The target is a cyclic nucleotide-binding domain-containing protein from Maritalea.

Target sequence: MALEKMIEVLGQVSFFQNFSQDQIKLVAFVSDFRHVQQGDLLVQEGDVAEGAFILVSGRLAVEHKGGTHHDSVIEDAGALIGDMALLAATPRAASMRALTECEVVFVPRTHFKKLIQTYPELGEMMSSHIRQSLSNYVGNLTSIRAKLKSG

Starting minibinder sequence: MSARRRALIERMRVLVEKRSEVIFRLFALIEYIKTLPPGSPRRRELMAELESLRAQIADLYDEFASVQ

Predicted complex (target, then binder):
Amino acid sequence: MALEKMIEVLGQVSFFQNFSQDQIKLVAFVSDFRHVQQGDLLVQEGDVAEGAFILVSGRLAVEHKGGTHHDSVIEDAGALIGDMALLAATPRAASMRALTECEVVFVPRTHFKKLIQTYPELGEMMSSHIRQSLSNYVGNLTSIRAKLKSG
Amino acid sequence: MSARRRALIERMRVLVEKRSEVIFRLFALIEYIKTLPPGSPRRRELMAELESLRAQIADLYDEFASVQ
Repeated sequence: MALEKMIEVLGQVSFFQNFSQDQIKLVAFVSDFRHVQQGDLLVQEGDVAEGAFILVSGRLAVEHKGGTHHDSVIEDAGALIGDMALLAATPRAASMRALTECEVVFVPRTHFKKLIQTYPELGEMMSSHIRQSLSNYVGNLTSIRAKLKSG
Repeated sequence: MSARRRALIERMRVLVEKRSEVIFRLFALIEYIKTLPPGSPRRRELMAELESLRAQIADLYDEFASVQ
């Protein structure tokens, strides 16, 4: 029952769209559901990330230290939060606060790393994800730079 | 095969760590630039530093994409 629900949830996440059903089952086996009450933090900026989260339901506010109040909101079911935390123990770049009651899935880095060590195709998929993510990020920075320059 | 796979995983880990260091500097710099008057000499100086950090991230992408 709980494992079947986890497999269903993970199968609908775009990050896992190229994963086989067997690979989804392996990720599901090492992942946990978590509940976050309205007003509570899911993650705090500066904390060492131990894994990634997937939003199942609810709304999360992204909060940067020194930034504007509620810089953005994550509300799409299946959104992957902290994908790079699956690869490295880096500090969380922002805090995330539940604007509503939220359900999330936690995918622990240590177990995920074992999967990519065991299954070469997962390593290649992660490599492709990183390339796309960096390309998108460079584009976003170009836009931010243009806004700051004109203003 | 195992050595190649381990090397790929290590390359990804190192890349993520380097990206993380640059991102924190970027966010801090962007917020500081916003506090300065548009067109001021100090703001222009810091815009050059922002471009340098953007270029560092672009170089990380190019480096990673060129090695399989």

All structures and binding effects described here are predicted by computation, and none has been measured.

## Variant 1: R5E+R54A

In the starting design, the first parent, binder Arg5 lies against target Gln117 and Pro120 and hydrogen-bonds to the Gln117 backbone, while binder Arg54 touches target Leu141. R5E+R54A is expected to reduce affinity greatly, and the parent is retained. No reliable complex emerges. Losing the hydrogen bond or the Leu141 contact could be responsible, but the two effects cannot be separated.

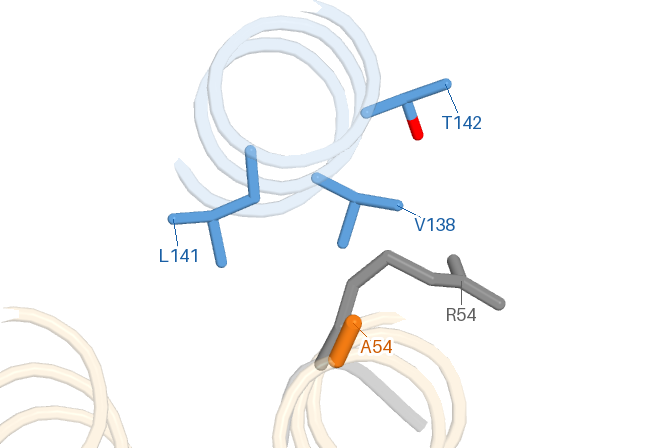
R54A overlaid on the parent's pose near target Val138, Leu141 and Thr142, with the old side chain gray, the new one orange and target residues blue. Only one of the repeated predictions is pictured each time, with dashes for its possible hydrogen bonds; the text counts only contacts that most of the models share.

## Variant 2: L8R+L26F

L8R+L26F changes two leucines in the binder's first helix: Leu8 grazes target Gly123, Glu124 and Ser127, and Leu26 rests against target Tyr137 and Leu141. The pair is computed to be strongly unfavorable and is discarded. The binder cannot be placed with confidence, so crowding by the new ring or a poorly accommodated charge remains conjecture.

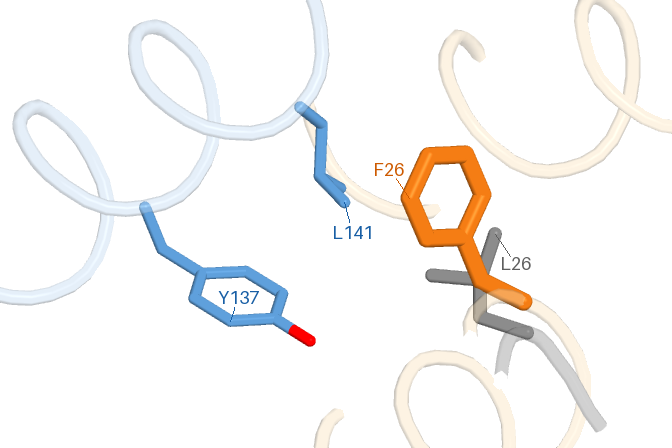
L26F overlaid on the parent's pose, beside target Tyr137 and Leu141.

## Variant 3: M12L+E51D

Binder Met12 contacts target Leu87, Met126, Ser127 and Ile130, and Glu51, in the binder's second helix, forms a salt bridge with target Arg145. With M12L+E51D, predicted affinity increases greatly, and this variant becomes the parent.

Leu12 touches target Leu87 and Gly123, and Asp51 keeps the salt bridge. Elsewhere, binder Arg19 gains target Met84 and binder Arg54 meets Arg145, while binder Leu15 and Phe24 lose contacts. Both new side chains are less flexible and may cost less to immobilize, although neither can be credited alone.

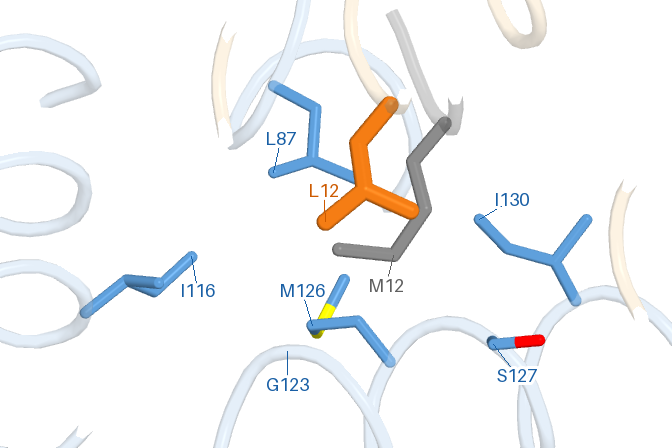
M12L among target Leu87, Gly123, Met126, Ser127 and Ile130.

## Variant 4: I9D

I9D replaces a first-helix isoleucine that nestles against target Lys113, Ile116 and Gln117. Predicted binding is sharply reduced, so Ile9 stays. The model finds no dependable binding mode. Despite the nearby lysine, the site probably favors a nonpolar group, since a carboxylate must shed water to sit against Ile116.

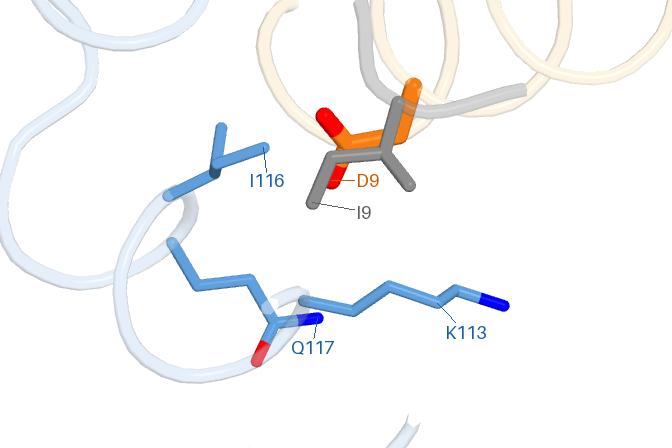
I9D overlaid on the parent's pose, with target Lys113, Ile116 and Gln117.

## Variant 5: D51T

Binder Asp51 pairs with target Arg145, and D51T substitutes a neutral, branched side chain. The variant is far inferior by the score and is dropped. Its bound arrangement is uncertain, but threonine cannot form a salt bridge, which suggests that the negative charge shared by aspartate and the original glutamate matters here.

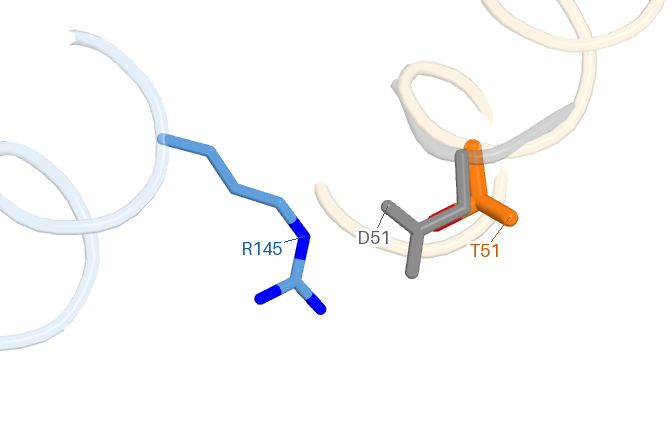
D51T overlaid on the parent's pose, opposite target Arg145.

## Variant 6: E31L+Q68N

E31L+Q68N alters binder Glu31, which has no persistent target contact, and the terminal Gln68, which brushes target Glu124. Predicted affinity decreases, and the parent stands. Leu31 likewise finds no steady partner, and Asn68 still brushes Glu124, so the contacts do not explain the loss.

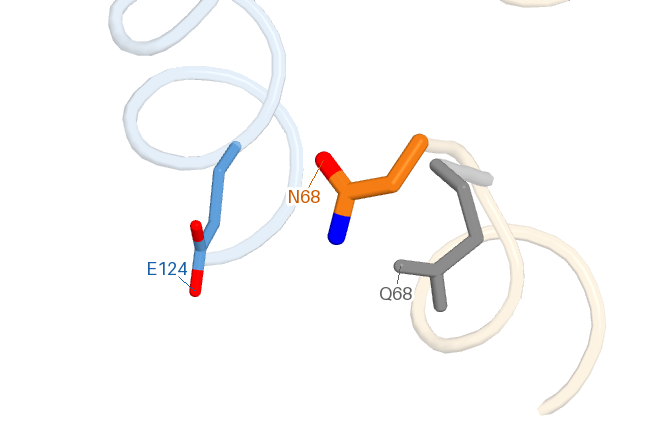
Q68N beside target Glu124.

## Variant 7: I30V+V67Y

Binder Ile30 lies against target Ile144 and Leu148, whereas binder Val67 only skims target Ser127. I30V+V67Y is computed to be unfavorable and is not kept. Val30 retains both partners, and Tyr67 reaches target Gly123, Glu124 and Ser127, while binder Leu12 loses Gly123. The smaller valine may fill its site less well, or the tyrosine may disturb neighboring packing.

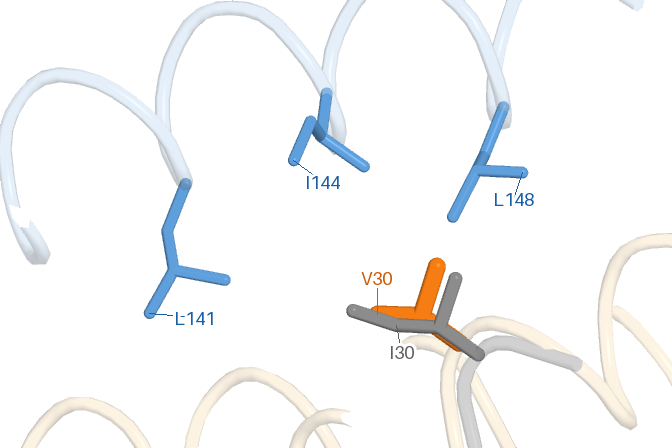
I30V with target Leu141, Ile144 and Leu148.

## Variant 8: R19E+F64L

R19E+F64L reverses the charge of binder Arg19, which touches target Met84 and Leu134, and shrinks binder Phe64, which contacts target Ile130, Arg131 and Leu134 and makes a backbone hydrogen bond to target Ser127. The pair is expected to reduce affinity substantially and is set aside. Glu19 loses Met84, and Leu64 keeps the side-chain contacts but not the hydrogen bond. Binder Ile57 and Ala65 also lose contacts, suggesting a less well seated second helix.

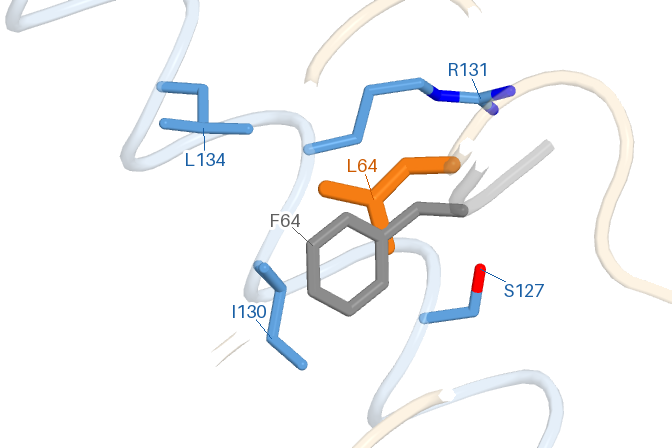
F64L with target Ser127, Ile130, Arg131 and Leu134.

## Variant 9: I30P+R43F

Binder Ile30 covers target Ile144 and Leu148, and binder Arg43 donates a hydrogen bond to the Leu148 backbone. With I30P+R43F, predicted affinity decreases steeply, and neither mutation is kept. The resulting pose is unreliable. Proline tends to break helices and phenylalanine cannot supply the hydrogen bond, so either could be damaging.

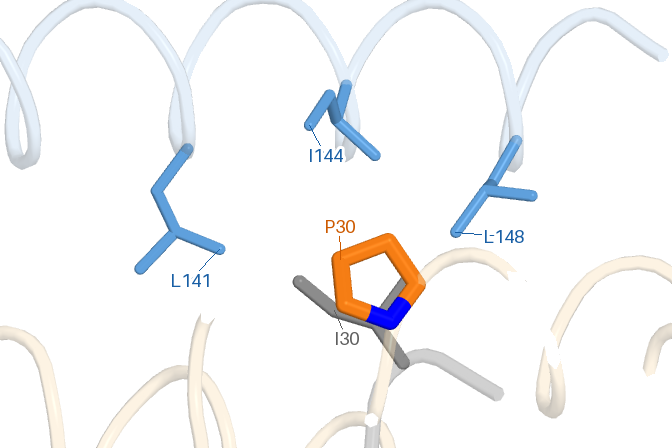
I30P near target Leu141, Ile144 and Leu148.

## Variant 10: D51L+A65F

D51L+A65F replaces binder Asp51, the partner of target Arg145, and enlarges binder Ala65, which touches target Arg131. The combination is computed to be highly unfavorable, leaving the parent in place. No well-defined complex is obtained. As with D51T, loss of the salt bridge is a likely cause, so little can be concluded about Phe65.

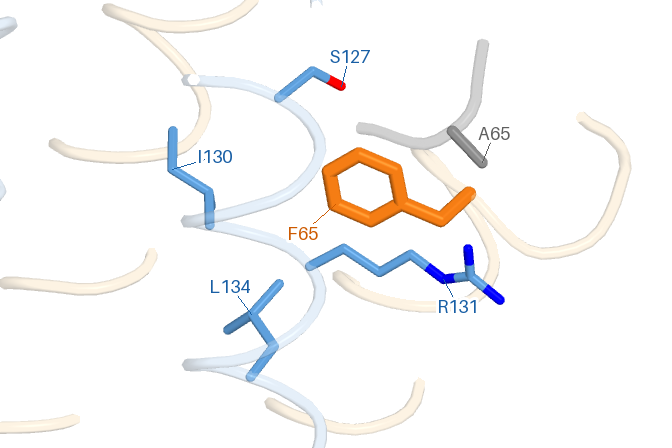
A65F near target Ser127, Ile130, Arg131 and Leu134.

## Variant 11: R43M+R54Y

Binder Arg43 bonds to the backbone of target Leu148, while binder Arg54 lies against the similarly charged target Arg145. R43M+R54Y is far inferior by the score and is discarded. The binder's placement is again uncertain. Any relief of charge repulsion may be outweighed by the missing hydrogen bond or by the bulk of tyrosine.

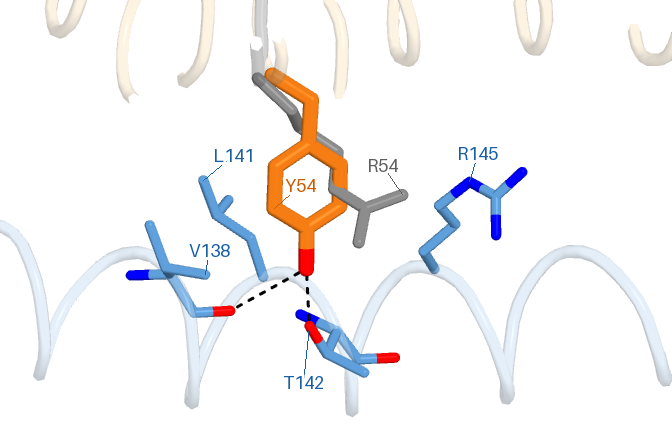
R54Y near target Val138, Leu141, Thr142 and Arg145.

## Variant 12: I33K

Ile33, late in the binder's first helix, makes a hydrophobic contact with target Leu148. With I33K, predicted binding is greatly reduced, and isoleucine is retained. There is no trustworthy pose to inspect, but a flexible, charged lysine is probably a poor substitute against this nonpolar surface.

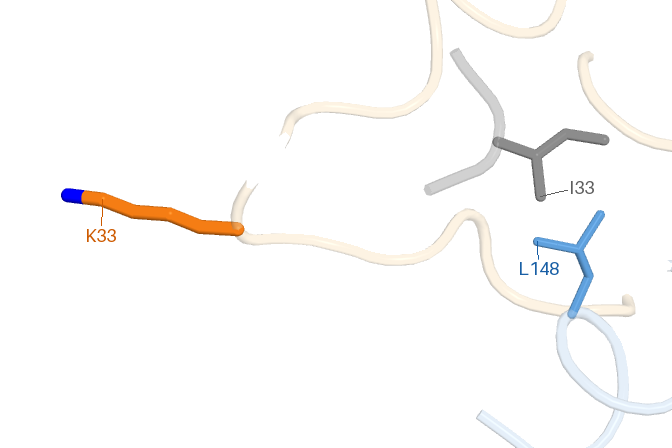
I33K overlaid on the parent's pose, next to target Leu148.

## Variant 13: I9V

I9V trims one carbon from binder Ile9, which contacts target Lys113, Ile116 and Gln117. The mutation is expected to enhance affinity and joins M12L+E51D in the parent. Val9 keeps the same partners, and binder Arg5 gains a hydrogen bond to the backbone of target Thr118. Unlike aspartate, valine preserves the nonpolar contact, and its smaller size may let the helix settle closer.

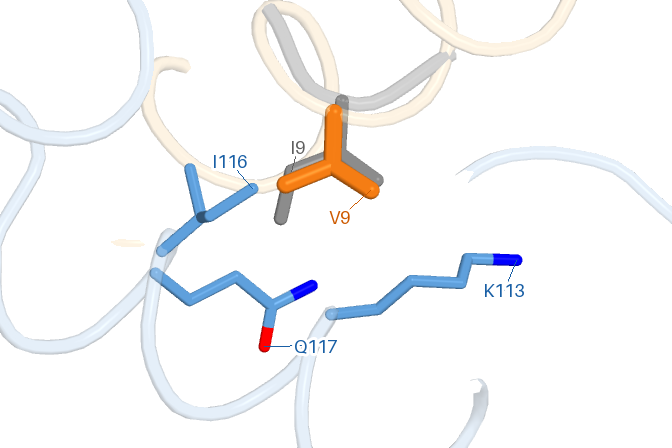
I9V with target Lys113, Ile116 and Gln117.

## Variant 14: E17D+R54H

Binder Glu17 lightly touches target Ala88 and Thr90, and binder Arg54 still adjoins target Arg145. E17D+R54H is inferior by the score and is not carried forward. Asp17 remains peripheral, His54 contacts target Val138 and Leu141, and binder Asp51 adds packing against Arg145. These changes look benign and offer no clear explanation.

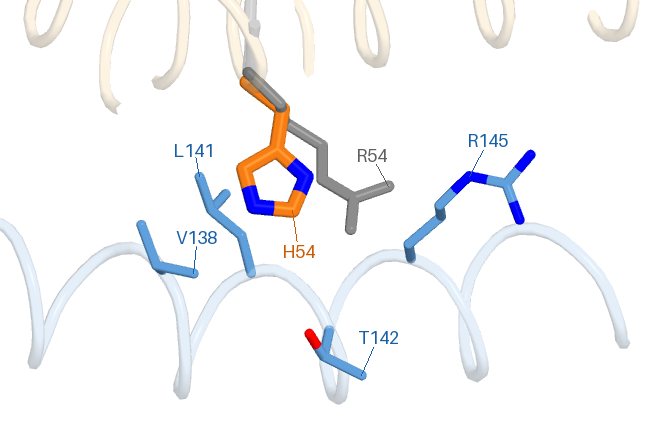
R54H with target Val138, Leu141, Thr142 and Arg145.

## Variant 15: I23F+A58K

I23F+A58K enlarges one residue in each binder helix: Ile23, which touches target Tyr137, and Ala58, which has no stable target contact. Predicted binding is improved, and both mutations enter the parent.

Phe23 spans target Leu134 and Tyr137, and Lys58 reaches target Val138. Binder Phe27 also gains Tyr137, although binder Tyr61 loses Leu134. Fuller coverage of the target helix's hydrophobic face is a plausible reason, with each mutation's share unknown.

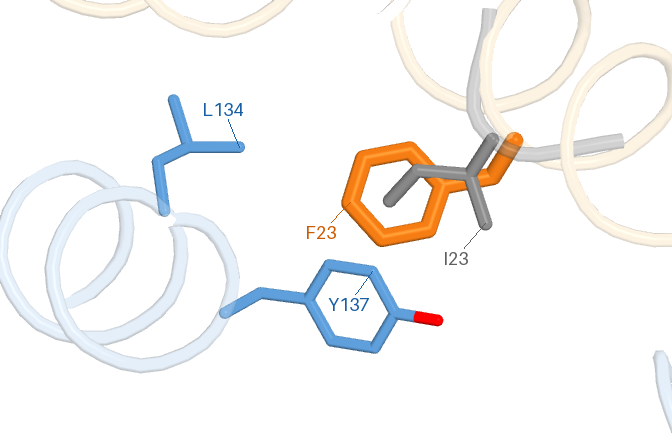
I23F with target Leu134 and Tyr137.

## Variant 16: R5Q+F64M

Binder Arg5 now hydrogen-bonds to the backbone of target Gln117 and Thr118, and binder Phe64 sits against target Ile130, Arg131 and Leu134. With R5Q+F64M, predicted affinity decreases greatly, and the parent is kept. Gln5 still touches target Gln117 and Pro120 but makes neither bond. Met64 loses Leu134, and its backbone hydrogen bond shifts from target Ser127 to Arg131. The mutations may loosen an anchor on each helix.

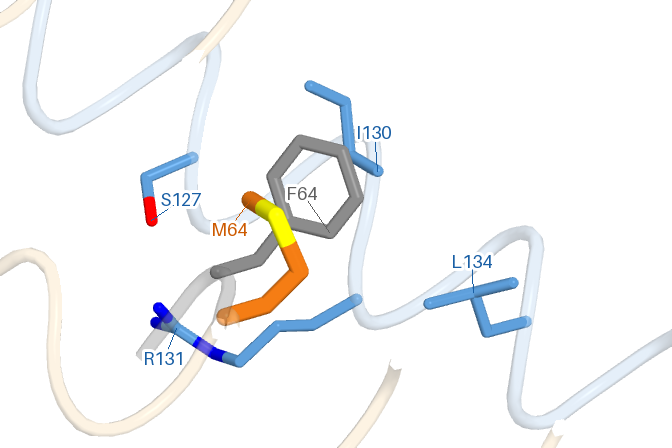
F64M with target Ser127, Ile130, Arg131 and Leu134.

## Variant 17: R19K+P38A

R19K+P38A changes binder Arg19, against target Met84 and Leu134, and the binder's loop residue Pro38, against target Gly151. Predicted binding is essentially unchanged, and the pair is not adopted. Lys19 keeps both partners and adds target Ile130, while Ala38 still meets Gly151. Lysine apparently supplies a similar enough combination of length and charge.

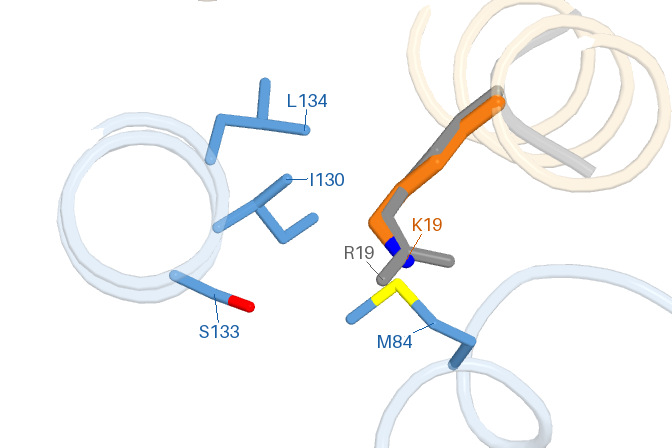
R19K with target Met84, Ile130, Ser133 and Leu134.

## Variant 18: R13N

Binder Arg13 touches Ala88 in a target loop. R13N is computed to be about neutral, and the parent keeps its arginine. Asn13 maintains the contact, which suggests that this position needs neither a long side chain nor a positive charge.

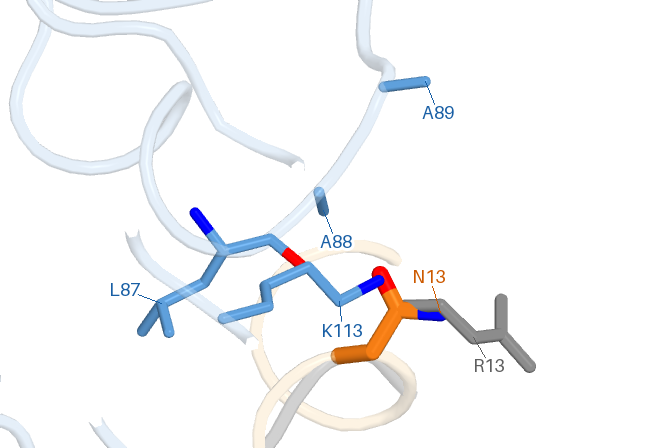
R13N near target Leu87, Ala88, Ala89 and Lys113.

## Variant 19: V9S+R54Q

In the parent, binder Val9 contacts target Lys113, Ile116 and Gln117, and binder Arg54 now rests on target Leu141. V9S+R54Q is expected to reduce affinity and is dropped. Gln54 keeps Leu141, but Ser9 loses Ile116 and only grazes the others, and binder Arg5 loses its bond to target Thr118. This points to serine being too small and polar, although it is not tested alone.

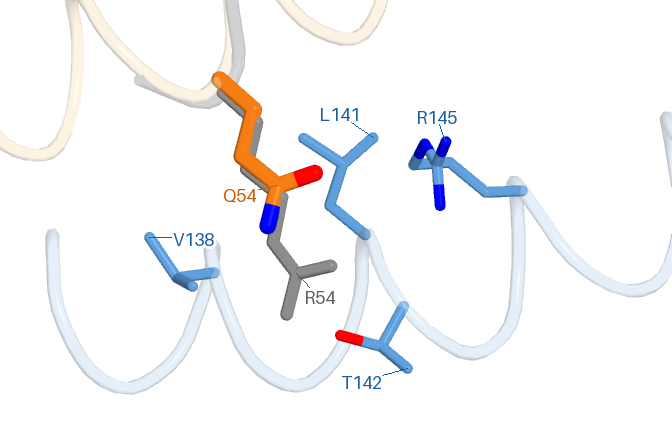
R54Q with target Val138, Leu141, Thr142 and Arg145.

## The resulting design

The best design carries I9V+M12L+I23F+E51D+A58K. It is far superior to the starting design by the score, and its interface is predicted with confidence.

Final sequence: MSARRRALVERLRVLVEKRSEVFFRLFALIEYIKTLPPGSPRRRELMAELDSLRAQIKDLYDEFASVQ

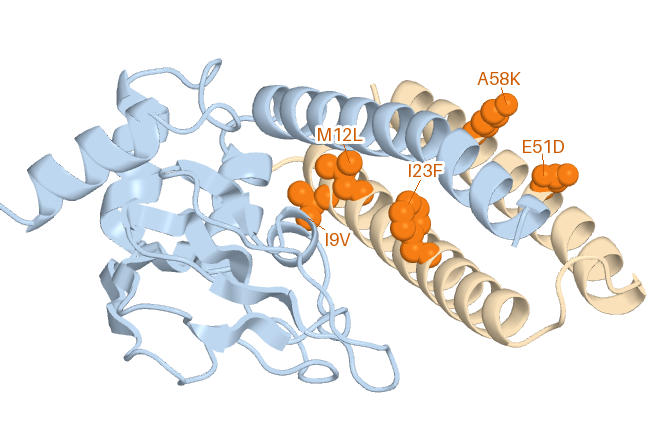
The final complex, with the target pale blue, the binder pale orange and the side chains that differ from the start as orange spheres.

The predictions favor two helices that present nonpolar side chains to the target surface running from Ile130 to Leu148. On the binder, this means aromatic residues at 23 and 64 and aliphatic ones at 26, 30 and 33. Nearer the binder's start, they favor a compact hydrophobe at 9, valine over isoleucine, against target Ile116, and leucine at 12 against target Leu87.

The favored polar anchors are an acidic residue at binder position 51, facing target Arg145, and arginines at 5 and 43 that bond to the target backbone. Single mutations support the preferences at 9, 33 and 51, whereas the others rest on paired mutations and modelled contacts. The binder tolerates Asn13, and Lys19 together with Ala38. The predictions disfavor polar or charged residues at 9, lysine at 33 and loss of the charge at 51, and, less certainly, proline within the first helix or replacement of binder Arg5, Arg43, Arg54 or Phe64.